# Mutating a minibinder against a putative pterin-4-alpha-carbinolamine dehydratase

The target is a putative bacterial pterin-4-alpha-carbinolamine dehydratase.

Target sequence: MSLAAKTCVPCKGGVDPLSRADAERYLSEIPGWQLSEDGRRIQREYKFKNFVQALAFVNKVGGLAEQEAHHPEIRFGWGHAQIELWTHKINGLHENDFIVAAKIDQPD

Starting binder sequence: DDEDDRNLEVIIRRVEDLNYVFIFFRGRLIYVLEADRRRPEGFLRRVAGRTYLFIVYPDGTVLVERLN

Here is the predicted structure of the unmutated complex.
Amino acid sequence: MSLAAKTCVPCKGGVDPLSRADAERYLSEIPGWQLSEDGRRIQREYKFKNFVQALAFVNKVGGLAEQEAHHPEIRFGWGHAQIELWTHKINGLHENDFIVAAKIDQPD
Amino acid sequence: DDEDDRNLEVIIRRVEDLNYVFIFFRGRLIYVLEADRRRPEGFLRRVAGRTYLFIVYPDGTVLVERLN
């Protein structure tokens, strides 16, 4: 089952974040995403022609985050958007972060 | 709806070429965002279980929308 076909599940407290090795295995399934230096977050930057296209993308990601109950942080402006994912409850990465990343990159 | 939106405060301060956006919830500073004064920039952030979109315009106006 691909990452994009999975559904996010609530993350229980006390669960250890993914190790860097496990995170990198997940990362291989979502080309274009990068792991942070401390291994606790993933992020990707997207390019667009203008602000309207960037905003439309951000609205799409926001809707997806609501469906999955798992929300990224986003910074966007004219021609760009940066999406950052991690799981606050464990201050690190969980499979959910990679599920949302994969769904963001699904073709319409 | 409840009073969570009313507990969200946004303060903007211009320093040189940037708009600094200070976001408070119930009097506590939770985010400091940096926006270019030359183009609109936007941010999506979680505050107290709700998702907010902040769009910061060059003139210092901030549009705040709750997505849920």

All structures and binding changes here are computed predictions that no measurement has confirmed.

## The binder's fourth strand and its neighbours

How does p.Tyr31Ala + p.Gly42Trp alter the binder's interaction with the target?

Result: The predicted interaction is greatly diminished relative to the parent, the best design so far. In the parent, binder Gly42 makes a backbone hydrogen bond with target Phe76, while binder Tyr31 only grazes target Glu73. The mutant cannot be placed reliably. Tryptophan may crowd the paired strands, though its effect is not isolated.

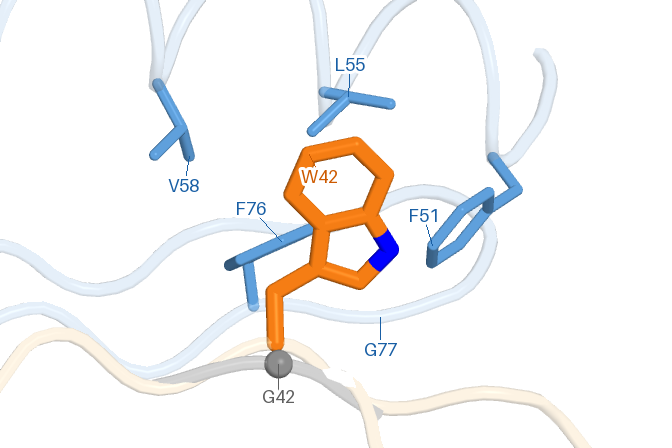
Binder p.Gly42Trp overlaid on the parent's pose, with the old side chain gray, the new one orange and target residues, including Phe51 and Phe76, blue. Throughout, dashed lines are the polar contacts of just the one model drawn; the discussion ignores those that don't recur across predictions.

Would you keep the p.Gly42Trp + p.Leu53Val mutant or drop it?

Result: Drop it; predicted binding suffers badly. Binder Gly42 and Leu53 both meet target Phe76 in the parent, through backbone bonding and packing respectively. No dependable complex emerges, perhaps because tryptophan again needs room that glycine does not.

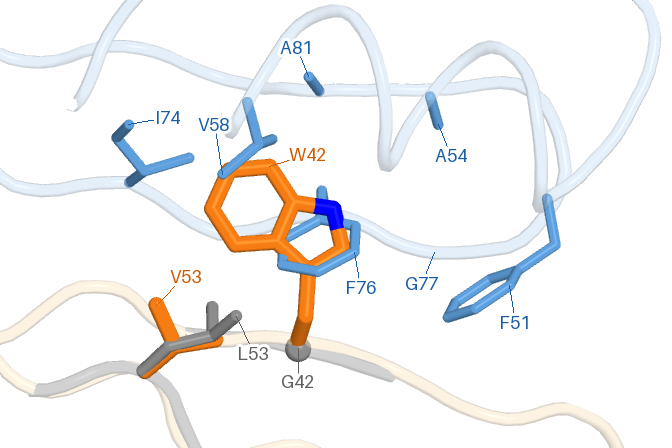
Binder p.Gly42Trp + p.Leu53Val overlaid on the parent's pose, near target Phe51, Ile74 and Phe76.

If the binder carried p.Leu44Ser + p.Asn68Tyr, would its binding get stronger?

Result: No, it is predicted to weaken. The parent's Leu44 pairs backbones with target Ile74 and packs against it, while its Asn68 touches and hydrogen-bonds to target Glu66. The mutant's position is uncertain, but serine would offer less hydrophobic surface, and tyrosine might not reproduce asparagine's bond.

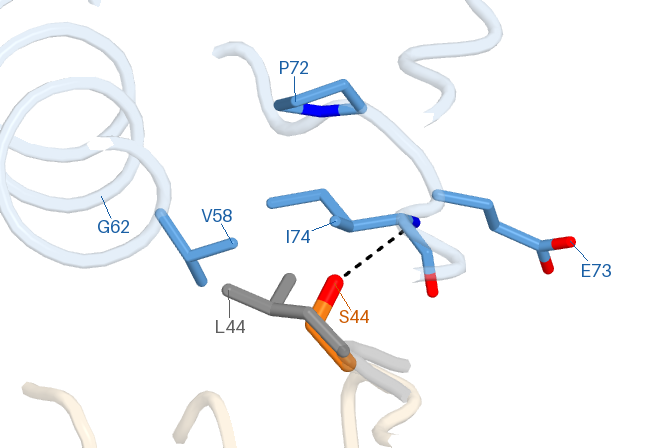
Binder p.Leu44Ser near target Val58, Gly62 and Ile74.

Would p.Arg39Lys + p.Leu44Glu bind any differently from the parent?

Result: Yes, far more weakly in the prediction. Binder Arg39 originally rests against target Trp78, and binder Leu44 against target Ile74. The new contacts are unresolved, although placing a charged glutamate beside hydrophobic Ile74 is plausibly costly.

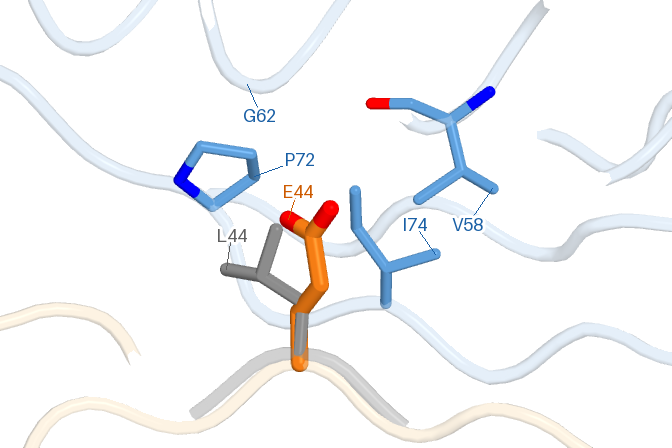
Binder p.Leu44Glu overlaid on the parent's pose, near target Val58 and Ile74.

What does p.Arg45Lys + p.Thr51Asp do to the interaction?

Result: The modelled interaction is sharply diminished. The parent's Arg45 packs and forms a salt bridge with target Glu73, and hydrogen-bonds to the backbone of target Ile74. Binder Thr51 hydrogen-bonds to target Glu66. With no reliable mutant pose, the reasons are inferred: lysine keeps the charge but lacks arginine's bonding geometry, and aspartate could repel Glu66.

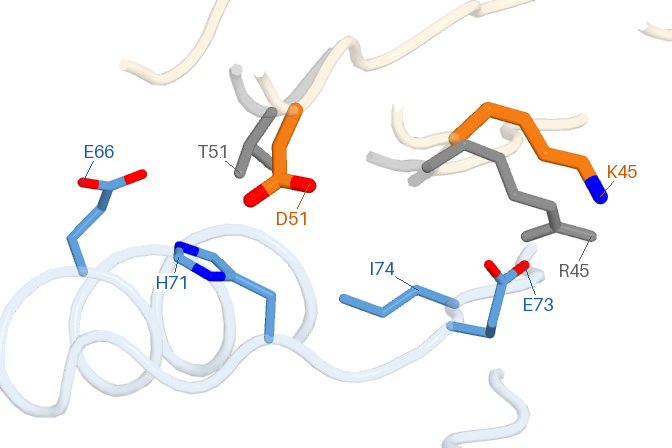
Binder p.Arg45Lys + p.Thr51Asp near target Glu66, His71, Glu73 and Ile74.

Is p.Tyr31Phe + p.Arg45Met one to keep or to drop?

Result: Drop it; computed binding falls steeply, and the binder's placement becomes doubtful. Binder Tyr31, which only brushes target Glu73, loses just a hydroxyl. Replacing binder Arg45 seems more serious, since uncharged methionine cannot form its salt bridge to Glu73.

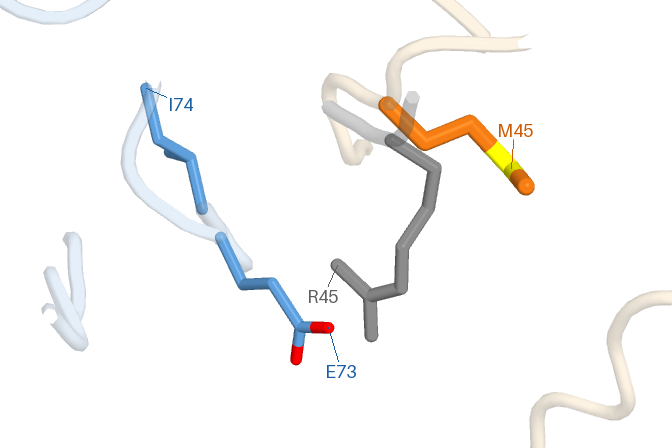
Binder p.Arg45Met near target Glu73 and Ile74.

## The loop, the sheet and the interface's surroundings

Would p.Arg39Lys + p.Pro40Tyr strengthen binding?

Result: No, binding is expected to weaken greatly. In the parent's loop, Arg39 lies against target Trp78 and Pro40 against target Phe51. The mutant has no convincing bound arrangement. Exchanging compact, rigid proline for tyrosine may reshape the loop beside these aromatic rings.

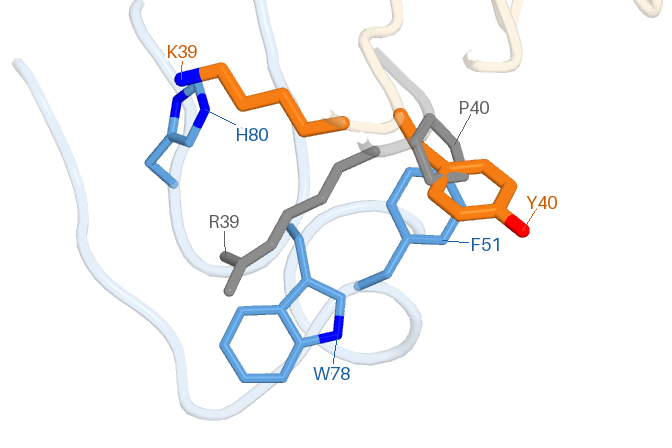
Binder p.Arg39Lys + p.Pro40Tyr near target Phe51, Trp78 and His80.

Does p.Arg37Ala + p.Leu63Arg change how well the binder holds the target?

Result: Yes, it is predicted to bind more strongly, and this mutant becomes the parent. Neither binder position, 37 in a loop or 63 in the sixth strand, touches the target consistently before or after. The contacts do not explain the gain.

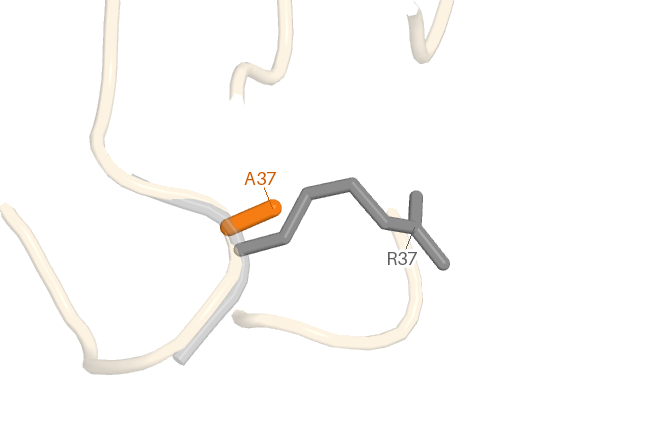
Binder p.Arg37Ala, with no target residue close enough to draw.

How is the interaction altered by p.Gly42Val + p.Ile55Tyr?

Result: The computed interaction is greatly diminished. The parent's Gly42 bonds to the backbone of target Phe76, and its Ile55 packs against Phe51 and Leu55 on a target helix. Both replacements add bulk and could obstruct this fit, but no trustworthy pose is available to show it.

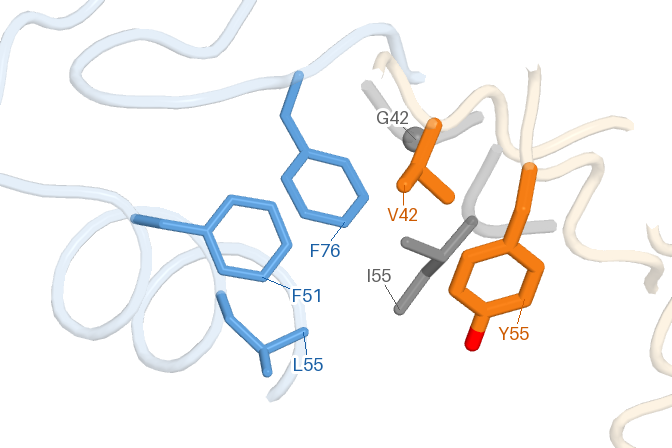
Binder p.Gly42Val + p.Ile55Tyr near target Phe51, Leu55 and Phe76.

Should p.Arg13Val + p.Thr61Ser be kept or dropped?

Result: Keep it; predicted binding improves, and both mutations are carried forward. These sites, in the binder's first and sixth strands, make no lasting target contact in either design. Elsewhere, binder Leu67 now packs against target Gly62, so the benefit may be indirect.

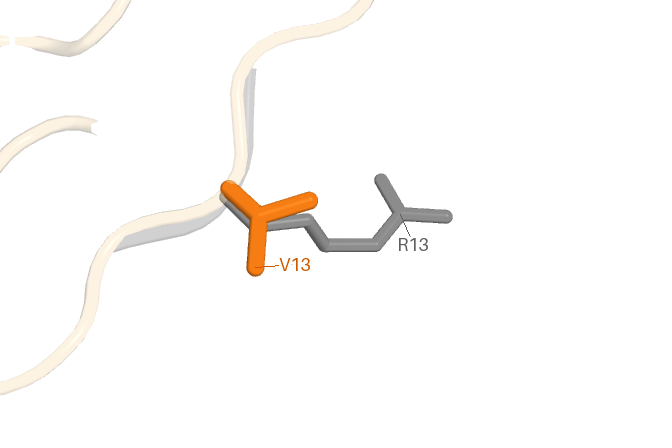
Binder p.Arg13Val, with no target residue within drawing range.

With p.Arg39Ser + p.Glu41Leu, would binding get stronger?

Result: No, modelled binding becomes much weaker, with no credible pose. The parent's Arg39 packs against target Trp78, and its Glu41 forms a salt bridge with target Arg75. Serine has less reach and leucine has no charge, so both losses could contribute.

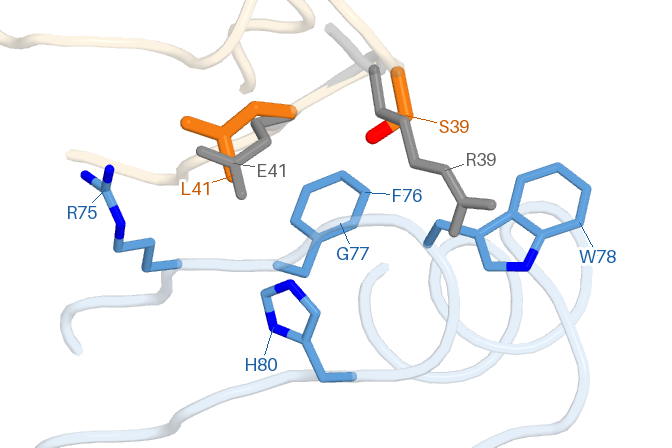
Binder p.Arg39Ser + p.Glu41Leu near target Arg75 and Trp78.

Would p.Arg39Ser + p.Leu44Ile differ from the parent in binding?

Result: Yes, it is expected to bind far more weakly. The parent's contacts, Arg39 with target Trp78 and Leu44 with target Ile74, cannot be followed into the uncertain mutant complex. Isoleucine is still hydrophobic, but its branch near the backbone may fit poorly. The serine could also be responsible.

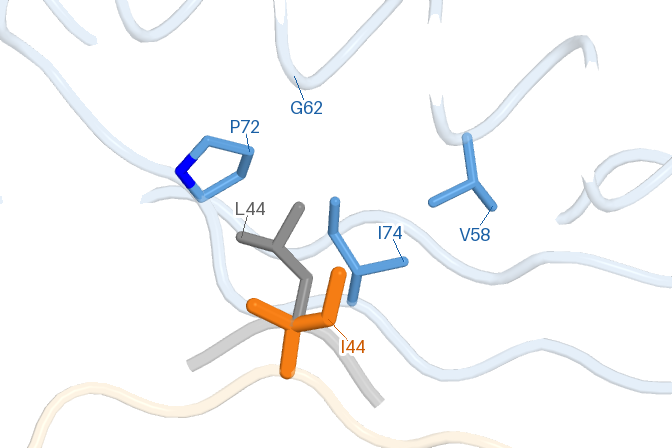
Binder p.Leu44Ile near target Val58, Pro72 and Ile74.

What effect does p.Arg39Val + p.Leu53Val have on the interaction?

Result: The predicted interaction is essentially unaltered, so the parent stays. Binder Val39 loses arginine's steady contact with target Trp78, while binder Val53 still packs against target Phe76. This suggests that the Trp78 contact is dispensable, and that the partner mutations probably drive the earlier losses involving binder positions 39 and 53.

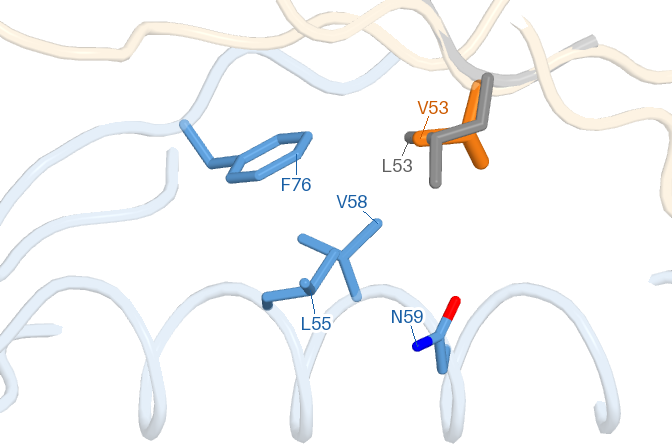
Binder p.Leu53Val near target Leu55, Val58 and Phe76.

## The polar patch and outlying positions

Would you retain p.Ala37Arg + p.Thr51Ser or discard it?

Result: Discard it; computed binding suffers. Binder Ser51 keeps the hydrogen bond to target Glu66 but loses threonine's hydrogen bond and packing with target His71. Binder Leu67 also loses contact with target Gly62. Threonine's methyl group may help seat this region, although restoring binder Arg37 could matter too, even though, like alanine, it makes no steady contact.

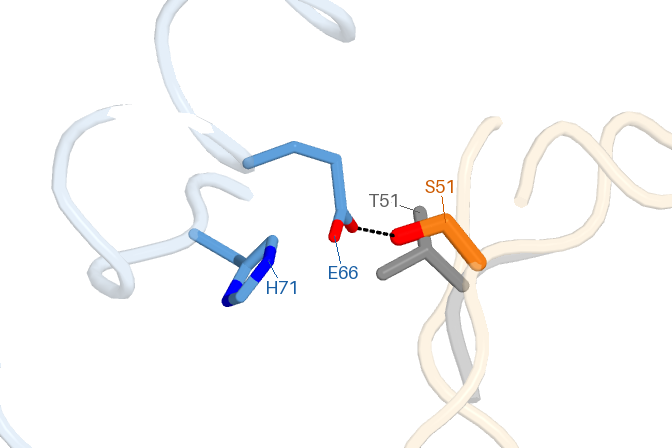
Binder p.Thr51Ser near target Glu66 and His71.

If the binder carried p.Gly42Tyr + p.Arg46Met, would it bind more tightly?

Result: No, predicted binding weakens drastically. The parent's Gly42 pairs with target Phe76, while its Arg46 packs against and hydrogen-bonds to target His71. The mutant's docking is unclear. Tyrosine may crowd the strand pairing, and methionine lacks arginine's side-chain hydrogen-bond donors.

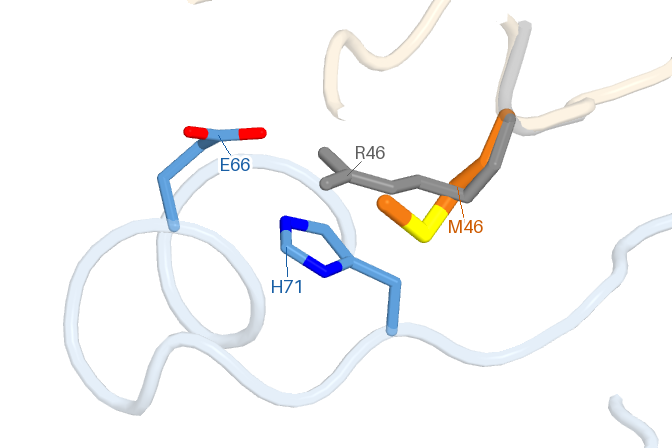
Binder p.Arg46Met overlaid on the parent's pose, near target Glu66 and His71.

Would p.Ile30Gln + p.Asp36Ser leave binding any different from the parent's?

Result: Yes, modelled binding is stronger, making this mutant the new parent. Both sites lie in the binder's third strand, and neither the old nor the new residues engage the target steadily. Direct contacts offer no explanation.

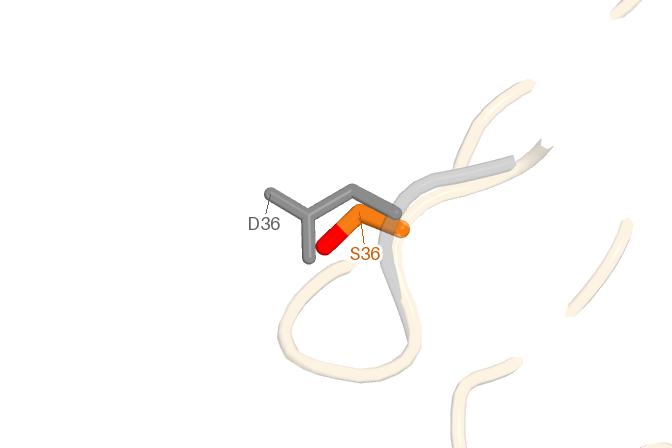
Binder p.Asp36Ser, with no target residue near enough to show.

How does p.Gly42Val + p.Arg45Leu affect the interaction?

Result: The predicted interaction is severely diminished, and the parent is retained. There, binder Gly42 bonds to target Phe76, and binder Arg45 engages target Glu73 and the Ile74 backbone. The mutant cannot be positioned with confidence. Valine may hinder strand pairing, while leucine cannot supply arginine's salt bridge.

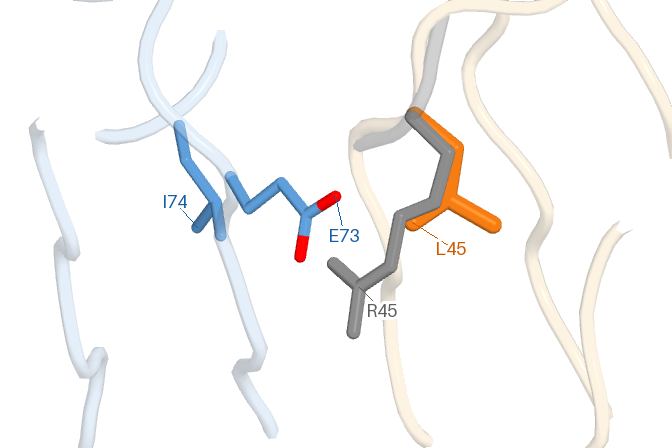
Binder p.Arg45Leu overlaid on the parent's pose, near target Glu73 and Ile74.

## The whole interface

The best design carries p.Arg13Val + p.Ile30Gln + p.Asp36Ser + p.Arg37Ala + p.Thr61Ser + p.Leu63Arg. It has a confidently modelled interface and is predicted to bind far better than the starting binder.

Final binder sequence: DDEDDRNLEVIIVRVEDLNYVFIFFRGRLQYVLEASARRPEGFLRRVAGRTYLFIVYPDGSVRVERLN

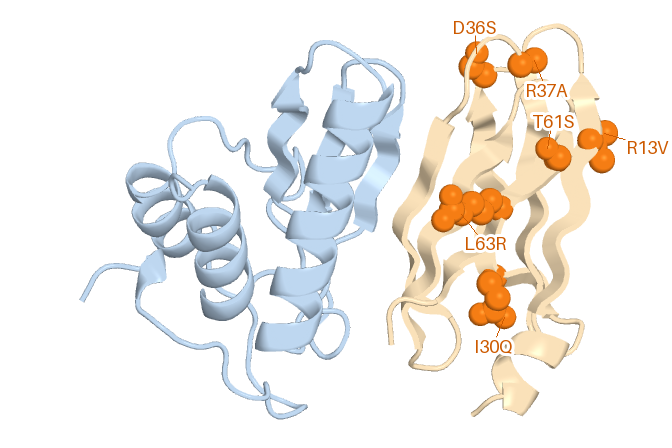
The final complex, with the target pale blue, the binder pale orange and side chains that differ from the start as orange spheres.

The predictions favor a binder strand that pairs with the target's, joining binder Gly42 and Leu44 to the backbones of target Phe76 and Ile74. Because mutations come in pairs, individual preferences are inferred: glycine at binder position 42, leucine at 44, and nonpolar side chains at 40, 53 and 55 against target Phe51, Phe76 and Leu55. Valine appears acceptable at binder positions 39 and 53.

On the polar side, they favor binder Arg45 facing target Glu73, binder Arg46 facing target His71, and binder Thr51 between target Glu66 and His71. Binder Glu41 also seems worth keeping, although its salt bridge is absent from the final model.

The predictions argue against bulk at binder position 42, substitutes for Leu44, tyrosine at 40 or 55, a negative charge at 51, and loss of arginine at 45 or 46. They favor preserving this core and exploring positions outside direct contact, where all the retained mutations lie.